# Side-chain substitutions in a minibinder against an alphaproteobacterial heme-binding protein

Target, a heme-binding protein from Alphaproteobacteria (possibly one domain of it): MSTPLIIETHSLSLEAAKAIADRAIAKAQEMNVNIHVHVTDYTGEILVYQRMPGAPLPARDIAEKKAYTAANYKVATDIWAAKLAKKPNVAQGLSHHPKIILIGGGVPIIIEDKLVGAIGIAGAQEEQDIQIANHALAALK

Starting minibinder, 92 residues: SFDFLDADKDGKLTMDELKYVFTNRFISYIQFYYFFDDDFDIDIDEFVDDFWEHQKGLIKLYGLSEEELEELEKYFYKRGRELLKDFKAANQ

Backbone model:
Amino acid sequence: MSTPLIIETHSLSLEAAKAIADRAIAKAQEMNVNIHVHVTDYTGEILVYQRMPGAPLPARDIAEKKAYTAANYKVATDIWAAKLAKKPNVAQGLSHHPKIILIGGGVPIIIEDKLVGAIGIAGAQEEQDIQIANHALAALK
Amino acid sequence: SFDFLDADKDGKLTMDELKYVFTNRFISYIQFYYFFDDDFDIDIDEFVDDFWEHQKGLIKLYGLSEEELEELEKYFYKRGRELLKDFKAANQ
Repeated sequence: MSTPLIIETHSLSLEAAKAIADRAIAKAQEMNVNIHVHVTDYTGEILVYQRMPGAPLPARDIAEKKAYTAANYKVATDIWAAKLAKKPNVAQGLSHHPKIILIGGGVPIIIEDKLVGAIGIAGAQEEQDIQIANHALAALK
Repeated sequence: SFDFLDADKDGKLTMDELKYVFTNRFISYIQFYYFFDDDFDIDIDEFVDDFWEHQKGLIKLYGLSEEELEELEKYFYKRGRELLKDFKAANQ
């Protein structure tokens, strides 16, 4: 097999990203919390951003970093944070990166075994952020 | 293509949705662990058990009955072993 000159990538459609964000907001409303939701393509670049009024403004960048981290490392940010507890040198080095964050609430979006994007949720407690992210993505089954 | 459900009747995930969520979390966990371990020479049963134990805190947030939890756990262990075996075979 020869080395390919190009690679194929798969990206979440804008329509799907909007629907995912809407599900996250609906779940947050049901839980009576205010969030920022950031849905990205496979590179971690924004497709949809939504902010509920009342969500703390610093959580905007946190939601963005959660999505960026999950997209680029193909892992839920709570899983990565727990794993890096055993590798403090790596955790410390990564914590200096302006776009990486090791807090739960970032989840990669995988459709038919392909990474197509990520979601980042921030503004509630960490476990609530994770629950909202998982709920938003469950419709992709 | 994908099945995009907009019917959020009571805000609870169905068993099929939960299976999907935790399967995908495990797929990403396998890929992530492989990134950090050059050998990736770990016992399949131990790896699956370790992941599932880590997920128990999150699973409790979904308020599953004992029967529902047993169904999800049984499905995950069977599916998780298959996924890890397939991944190791494809990457050997």

The site spans three mostly helical stretches of the target, roughly Glu15 to Glu30, Tyr73 to Val90 and Glu127 to Lys141, together with the strand residues Pro108 and Ile110. It mixes nonpolar patches with charged side chains. The binder meets it with an N-terminal loop and two helices.

All structures here are models, and whether a substitution strengthens, weakens or maintains binding is decided by computation, not measurement. Each round applies substitutions to the best binder so far, called the reference, and is compared with it.

## 1. D3E + V21S

With D3E + V21S, the design is predicted to bind worse, and the starting sequence remains the reference. Binder Asp3, in the loop, only grazes target Ala139, whereas Val21 in helix 1 rests against target Asn134 and Ala138. The variant yields no reliable model of the complex. A small, polar serine may cover that patch poorly, though its effect is not isolated.

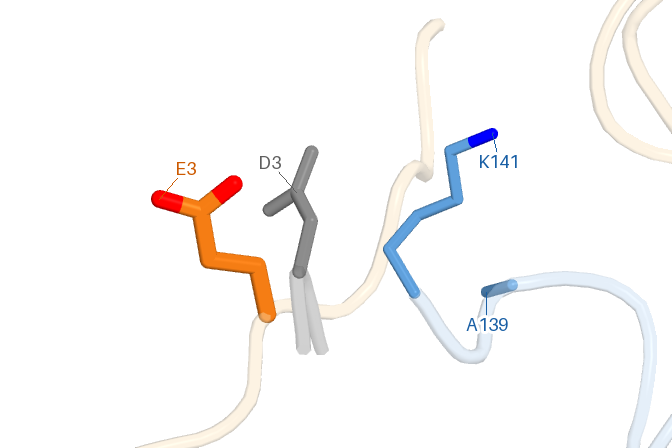
D3E near target Ala139 and Lys141, with the old side chain in gray, the new one in orange and target residues in blue. The close-ups each come from a single predicted structure, whose polar contacts are dashed; the text follows the consensus of the predictions, so the two can differ.

## 2. D3E + F4M

D3E + F4M leaves predicted affinity about level, so neither is kept. Binder Glu3 makes no lasting contact. The loop's Phe4 lies against target Ala19, Ile20 and Leu140, while the more flexible methionine only brushes target Ala139. The ring therefore appears dispensable. D3E is tolerated here, which points toward V21S as the difficulty in round 1.

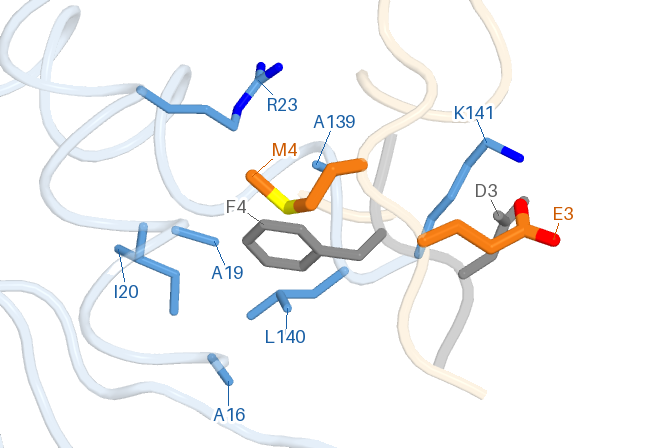
F4M and D3E with target Ala16, Ala19, Ile20, Ala139 and Leu140.

## 3. D16Q + L58K

The D16Q + L58K variant is predicted to bind about as well as the reference, which stands. In binder helix 1, Gln16 gives up the aspartate's contact with target Lys141. In helix 2, position 58 trades nonpolar contact with target Ile130 for a salt bridge to target Glu127. The new charge pair may merely offset what is lost.

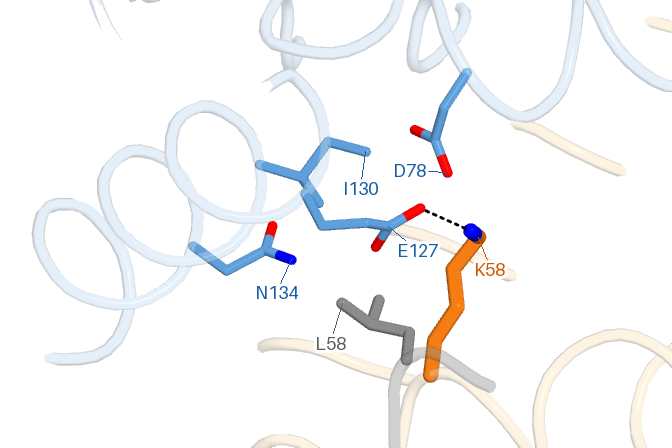
L58K among target Asp78, Glu127, Ile130 and Asn134.

## 4. L5E + S28W + Q31D

Predicted affinity holds steady with L5E + S28W + Q31D, and the set is dropped. Binder Ser28 in helix 1 makes only light contacts, but tryptophan spreads over target Val75, Ala76, Val107, Pro108 and Ile110. Meanwhile, binder Tyr20 loses its hydrogen bond to the target Ile110 backbone, and positions 5 and 31 lose faint contacts with target Arg23 and Lys74. A large ring fits, with no net benefit in this combination.

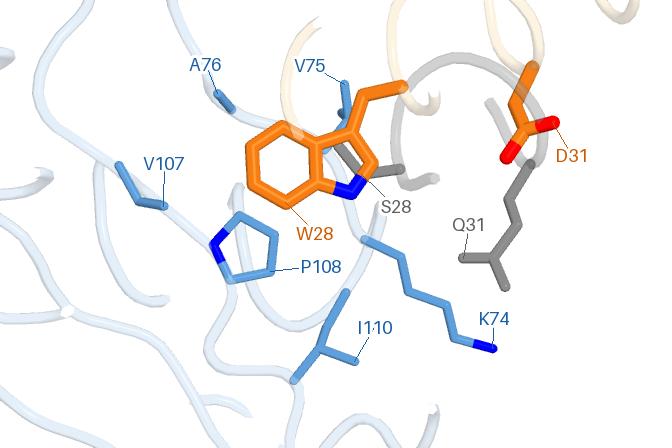
S28W and Q31D beside target Lys74, Val75, Ala76, Val107, Pro108 and Ile110.

## 5. D8G + F36V

D8G + F36V makes no appreciable difference to predicted binding and is not retained. Glycine removes the hydrogen bond from the binder's loop residue Asp8 to target His135. In helix 1, Phe36 merely skims target Trp80 and Lys87, and valine skims only the lysine. Neither original side chain seems essential in this design.

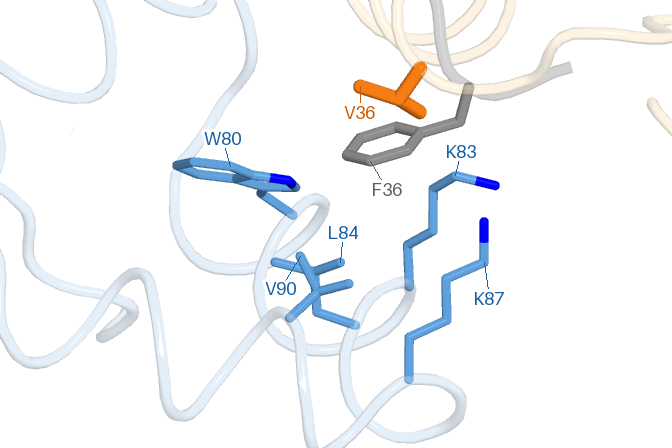
F36V facing target Trp80, Lys83, Leu84, Lys87 and Val90.

## 6. D10R + G11H

After D10R + G11H, predicted affinity is essentially unchanged, as is the reference. Binder Arg10 forms no stable pair with target Glu30, which the aspartate only just reaches. The backbone hydrogen bond from binder Gly11 to target Lys27 gives way to glancing histidine contacts with target Lys27 and His135. An opposite charge nearby does not guarantee a salt bridge.

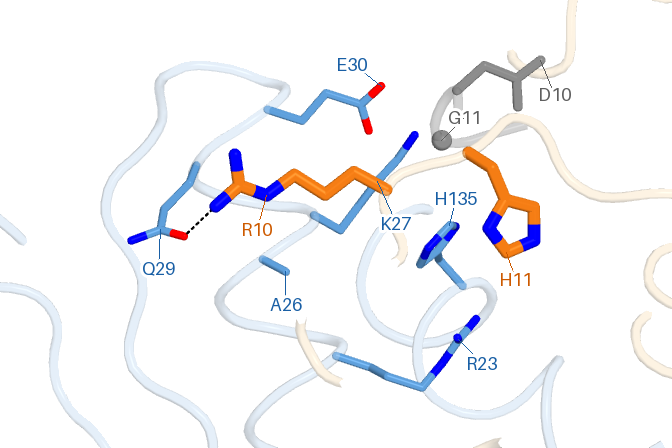
G11H and D10R near target Arg23, Lys27, Glu30 and His135.

## 7. F36I + Y62R

Predicted affinity falls with F36I + Y62R, and the pair is rejected. In the reference, binder Tyr62 in helix 2 hydrogen-bonds to target Asn134, while Phe36 is peripheral. The variant cannot be placed on the target with confidence. Since the similar valine is tolerated at position 36 in round 5, exchanging the tyrosine ring for a flexible, charged chain is the likelier cause.

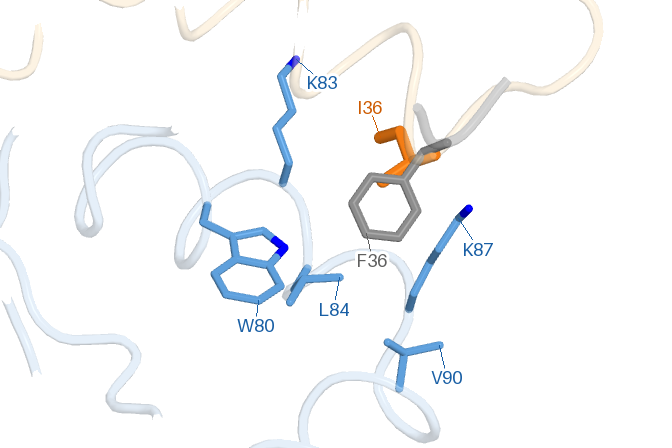
F36I opposite target Trp80, Lys83, Leu84, Lys87 and Val90.

## 8. F2L + F4M

The design carrying F2L + F4M is predicted to bind better and becomes the reference. Binder Leu2 loses the phenylalanine's faint contacts with target Ala16 and Leu140, and Met4 again only brushes target Ala139. In binder helix 1, however, Asn24 now meets target Ile110, and Ser28 settles against target Val75 and Ile79. The loop's own contacts do not explain the gain, which may reflect a reseating of that helix.

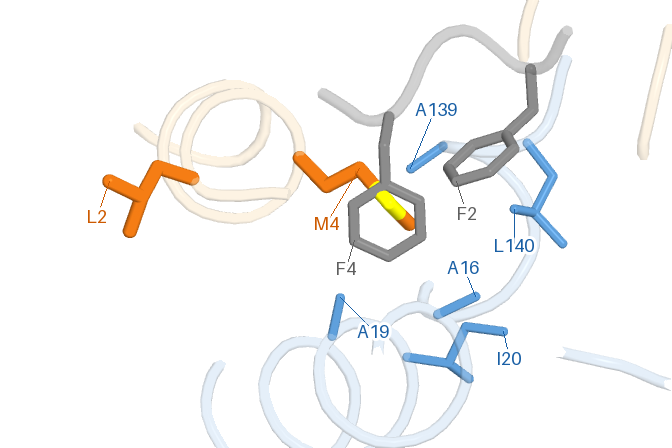
F4M and F2L by target Ala16, Ala19, Ile20, Ala139 and Leu140.

## 9. D37E + H54Y

Predicted affinity rises with D37E + H54Y, and both are carried forward. Binder Asp37, in a loop, has no persistent partner, but the longer glutamate forms a salt bridge with target Lys87. In helix 2, His54 only grazes target Lys83. Tyrosine lies against target Ile79 and Ala82 and hydrogen-bonds to both the side chain and backbone of target Asp78. A ring with a polar tip suits this mixed surface, though either substitution could account for the gain.

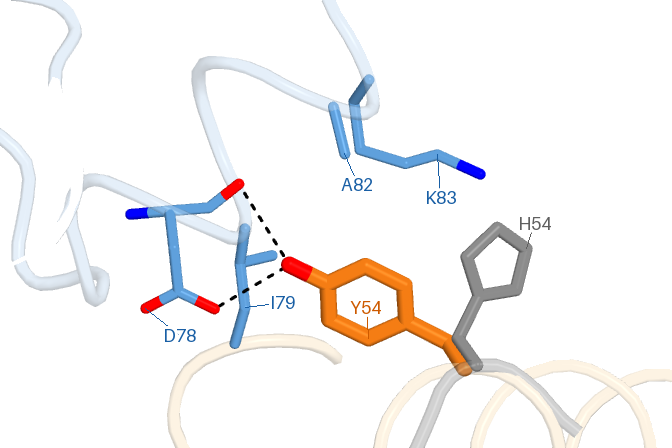
H54Y with target Asp78, Ile79, Ala82 and Lys83.

## 10. D10S + F32V + L61I

D10S + F32V + L61I is predicted to bind much like the reference and is set aside. Binder Ser10 gains contact with target Ala26 and Glu30. In helix 1, Val32 reaches the same target residues as phenylalanine, Val75, Trp80 and Lys83, suggesting that the ring is unnecessary. In helix 2, Ile61 stays against target Glu127 and Gln131 but loses a backbone hydrogen bond to the latter.

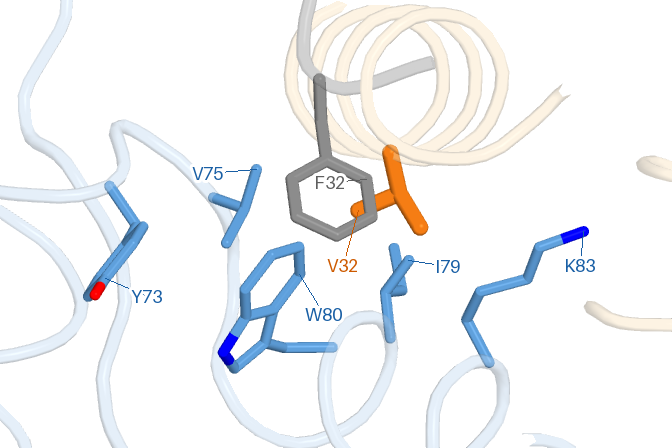
F32V amid target Tyr73, Val75, Ile79, Trp80 and Lys83.

## 11. D16M + F32M + Y62H

The combination D16M + F32M + Y62H is predicted to bind worse and is discarded. Binder Met16 largely withdraws from target Lys141, and Met32 keeps target Val75 and Trp80 but loses Lys83. Binder His62 still touches target Gln131, without the tyrosine's hydrogen bond to that residue's backbone. Every substituted position gives something up, so none can be singled out.

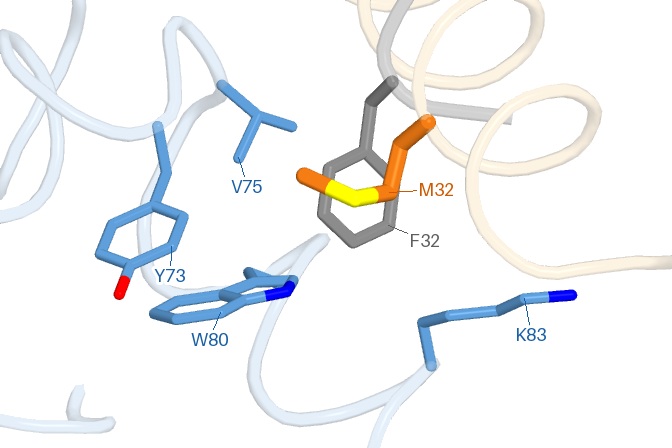
F32M next to target Tyr73, Val75, Trp80 and Lys83.

## 12. V21T + F32S + Y62F

With V21T + F32S + Y62F, predicted affinity rises, making this the new reference. Locally, contacts shrink: binder Thr21 loses target Ala138, Ser32 loses target Val75, and Phe62 only skims target Gln131 and Asn134. The salt bridge from binder Glu37 also disappears. Yet binder Ser28 gains a hydrogen bond to the target Ala76 backbone and contact with target Ile79. A smaller residue at position 32, one turn away, may let helix 1 sit more snugly.

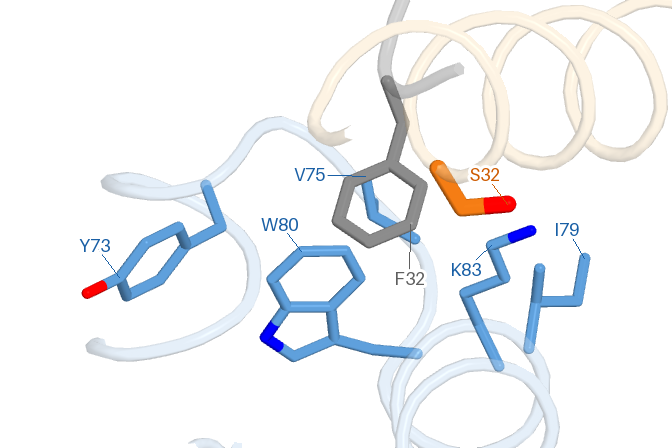
F32S among target Tyr73, Val75, Ile79, Trp80 and Lys83.

## 13. E17F + F35M

E17F + F35M is predicted to bind far worse, and the reference is retained. Binder Glu17 in helix 1 forms a salt bridge with target Arg23. Phenylalanine cannot, and lies instead against target Asn134, Leu137 and Ala138. The binder's loop also loses backbone hydrogen bonds from Asp6 and Gly11 to target Arg23 and Lys27, although Asp8 now pairs with the arginine. Binder Met35 preserves the phenylalanine's contacts with target Tyr73 and Trp80, so disruption around position 17 is the more plausible explanation.

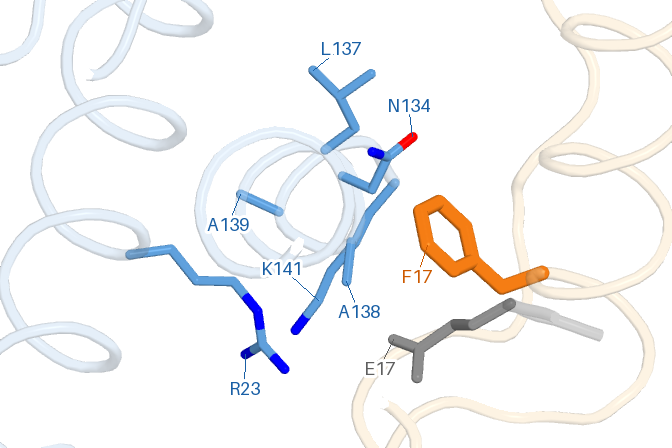
E17F with target Arg23, Asn134, Leu137, Ala138 and Lys141.

## 14. T21V + F62Y

The T21V + F62Y variant is predicted to bind better and takes over as the reference. Binder Val21 regains target Ala138, a methyl side chain well matched to valine. Binder Tyr62 sits against target Gln131, and Ser32 now reaches target Val75.

These reversions leave F32S as the only difference from the round 9 design. Because predicted affinity rises at both intervening steps, serine at position 32 can be credited with a gain of its own.

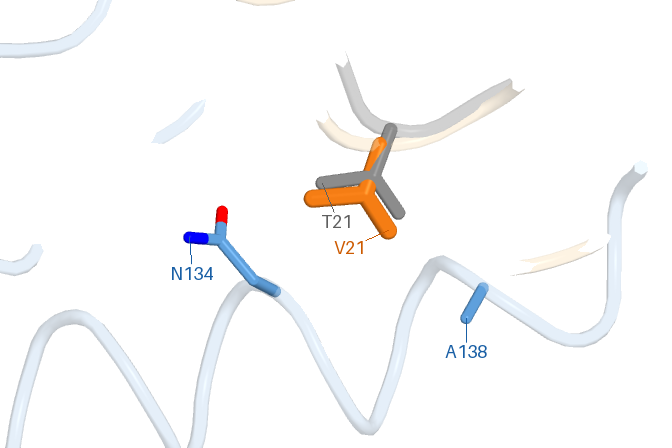
T21V against target Asn134 and Ala138.

## 15. L5E + A7D

Predicted affinity stays about the same with L5E + A7D, so the pair is left behind. In the binder's loop, Glu5 loses the leucine's slight contacts with target Glu15 and Ala19. Asp7 forms a salt bridge with target Lys141, where alanine has no regular partner. Competition from water may limit the value of such a pair at the target's chain end.

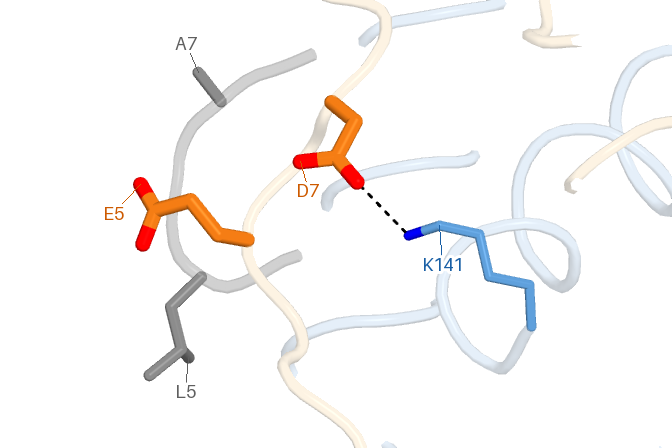
L5E and A7D with target Lys141, the old binder superimposed on the new pose.

## 16. L13E + F35H + F36Y

L13E + F35H + F36Y lowers predicted affinity and is not adopted. Binder Glu13, in the loop, hydrogen-bonds to target His135 but loses the leucine's contact with target Ala138. Binder His35 adds a hydrogen bond to the target Tyr73 backbone. Binder Phe36 by now lies against target Trp80, Lys83, Leu84, Lys87 and Val90; with tyrosine, Lys83 is lost and a backbone hydrogen bond to Lys87 appears. The new bonds may not repay the cost of putting polar groups on largely nonpolar surfaces.

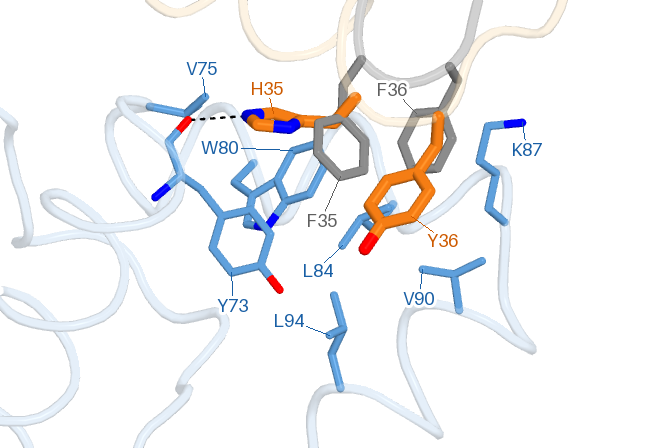
F36Y and F35H with target Tyr73, Val75, Trp80, Leu84, Lys87 and Val90.

## 17. T23R + F36V

With T23R + F36V, the design is predicted to bind worse, leaving the reference in place. Binder Arg23 in helix 1 only just reaches target Asp113, where threonine makes no consistent contact. Binder Val36 loses target Leu84 and Val90. The same substitution is tolerated in round 5, when Phe36 is hardly engaged, so its cost may depend on how helix 1 sits. A contribution from the arginine cannot be excluded.

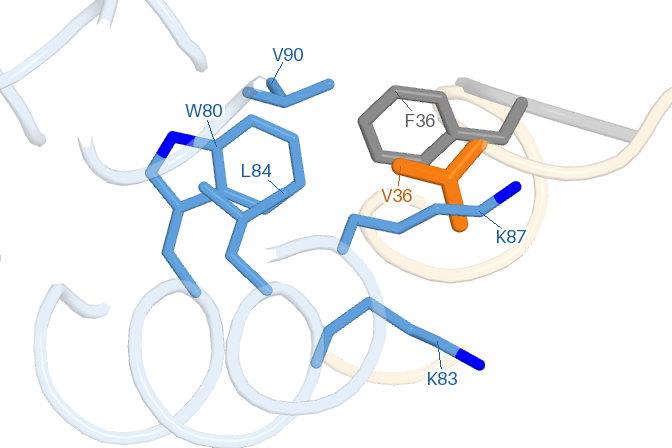
F36V beside target Trp80, Lys83, Leu84, Lys87 and Val90.

## 18. A7D + N24M

A7D + N24M has little effect on predicted affinity and is not carried forward. This time binder Asp7 merely grazes target Arg23, so its salt bridge in round 15 appears fragile. In helix 1, Met24 touches target Ile110 as lightly as asparagine does, making little use of its greater hydrophobicity.

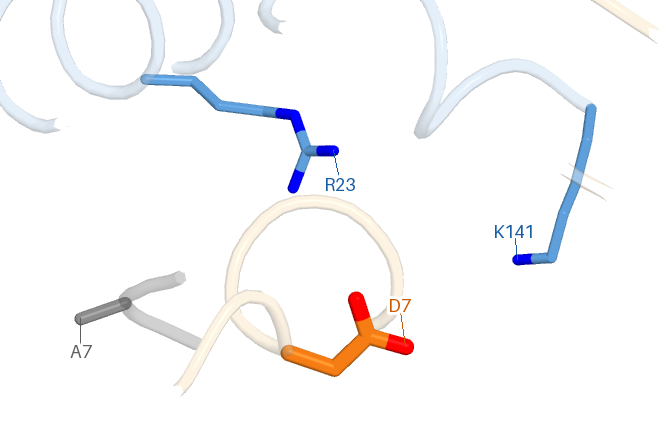
A7D near target Arg23 and Lys141, with the old binder overlaid on the new pose.

## 19. R25N + S32E

Predicted affinity falls sharply with R25N + S32E, which is rejected. In the reference, binder Arg25 forms a salt bridge with target Asp78 and lies along target Ile79, while Ser32 fits against target Val75, Trp80 and Lys83. No dependable complex is obtained for the variant. Asparagine cannot supply the charge pair, and glutamate would bring bulk and charge to a largely nonpolar spot; either could be responsible.

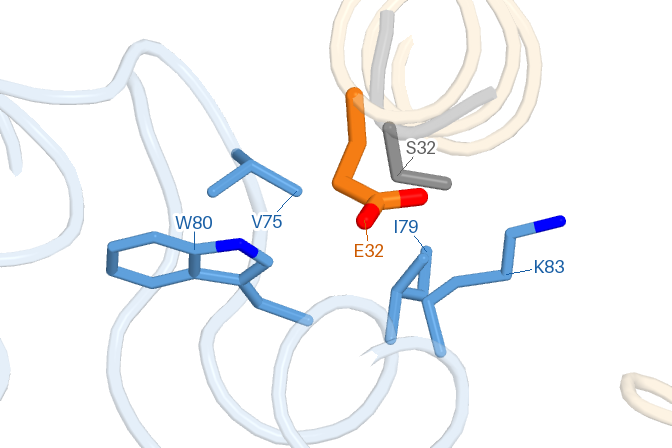
S32E facing target Val75, Ile79, Trp80 and Lys83.

## What the target asks of a binder

The best design is that of round 14, which differs from the start by F2L + F4M + F32S + D37E + H54Y. It is predicted to bind far better than the start, with a confidently modelled interface.

Final sequence: SLDMLDADKDGKLTMDELKYVFTNRFISYIQSYYFFEDDFDIDIDEFVDDFWEYQKGLIKLYGLSEEELEELEKYFYKRGRELLKDFKAANQ

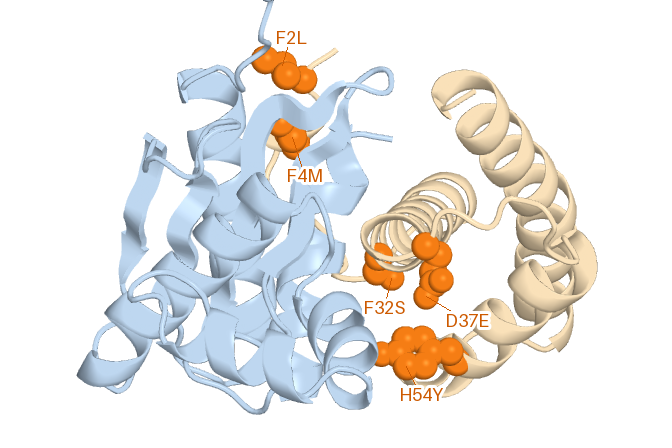
The final complex, with the target in pale blue, the binder in pale orange and side chains that differ from the start as orange spheres.

Binder helix 1 carries most of this interface. The predictions favor keeping Glu17 and Arg25, which pair with target Arg23 and Asp78, and Tyr20 and Ser28, which hydrogen-bond to the target backbone at Ile110 and Ala76. They also favor nonpolar residues at binder positions 13 and 21 over target Ala138, and phenylalanines at 35 and 36 around target Trp80. These preferences are inferred from contacts and combined substitutions. The firmest is for serine over phenylalanine at binder position 32, where valine is tolerated and the longer methionine and glutamate appear only in designs predicted to bind worse.

On the flanks, the favored design has binder Met4 on the nonpolar patch around target Ala19, Ile20 and Leu140, with Tyr54 against target Ala82 and Tyr62 against target Gln131. The polar contacts that binder Glu37 and Tyr54 make in round 9 do not persist in the final model.

The predictions argue against removing the acid at binder position 17 or the base at 25, placing arginine or histidine at 62, or making the nonpolar contacts more polar. They give little reason to add charges to the N-terminal loop, and favor a closely seated helix 1 with its charge pairs intact.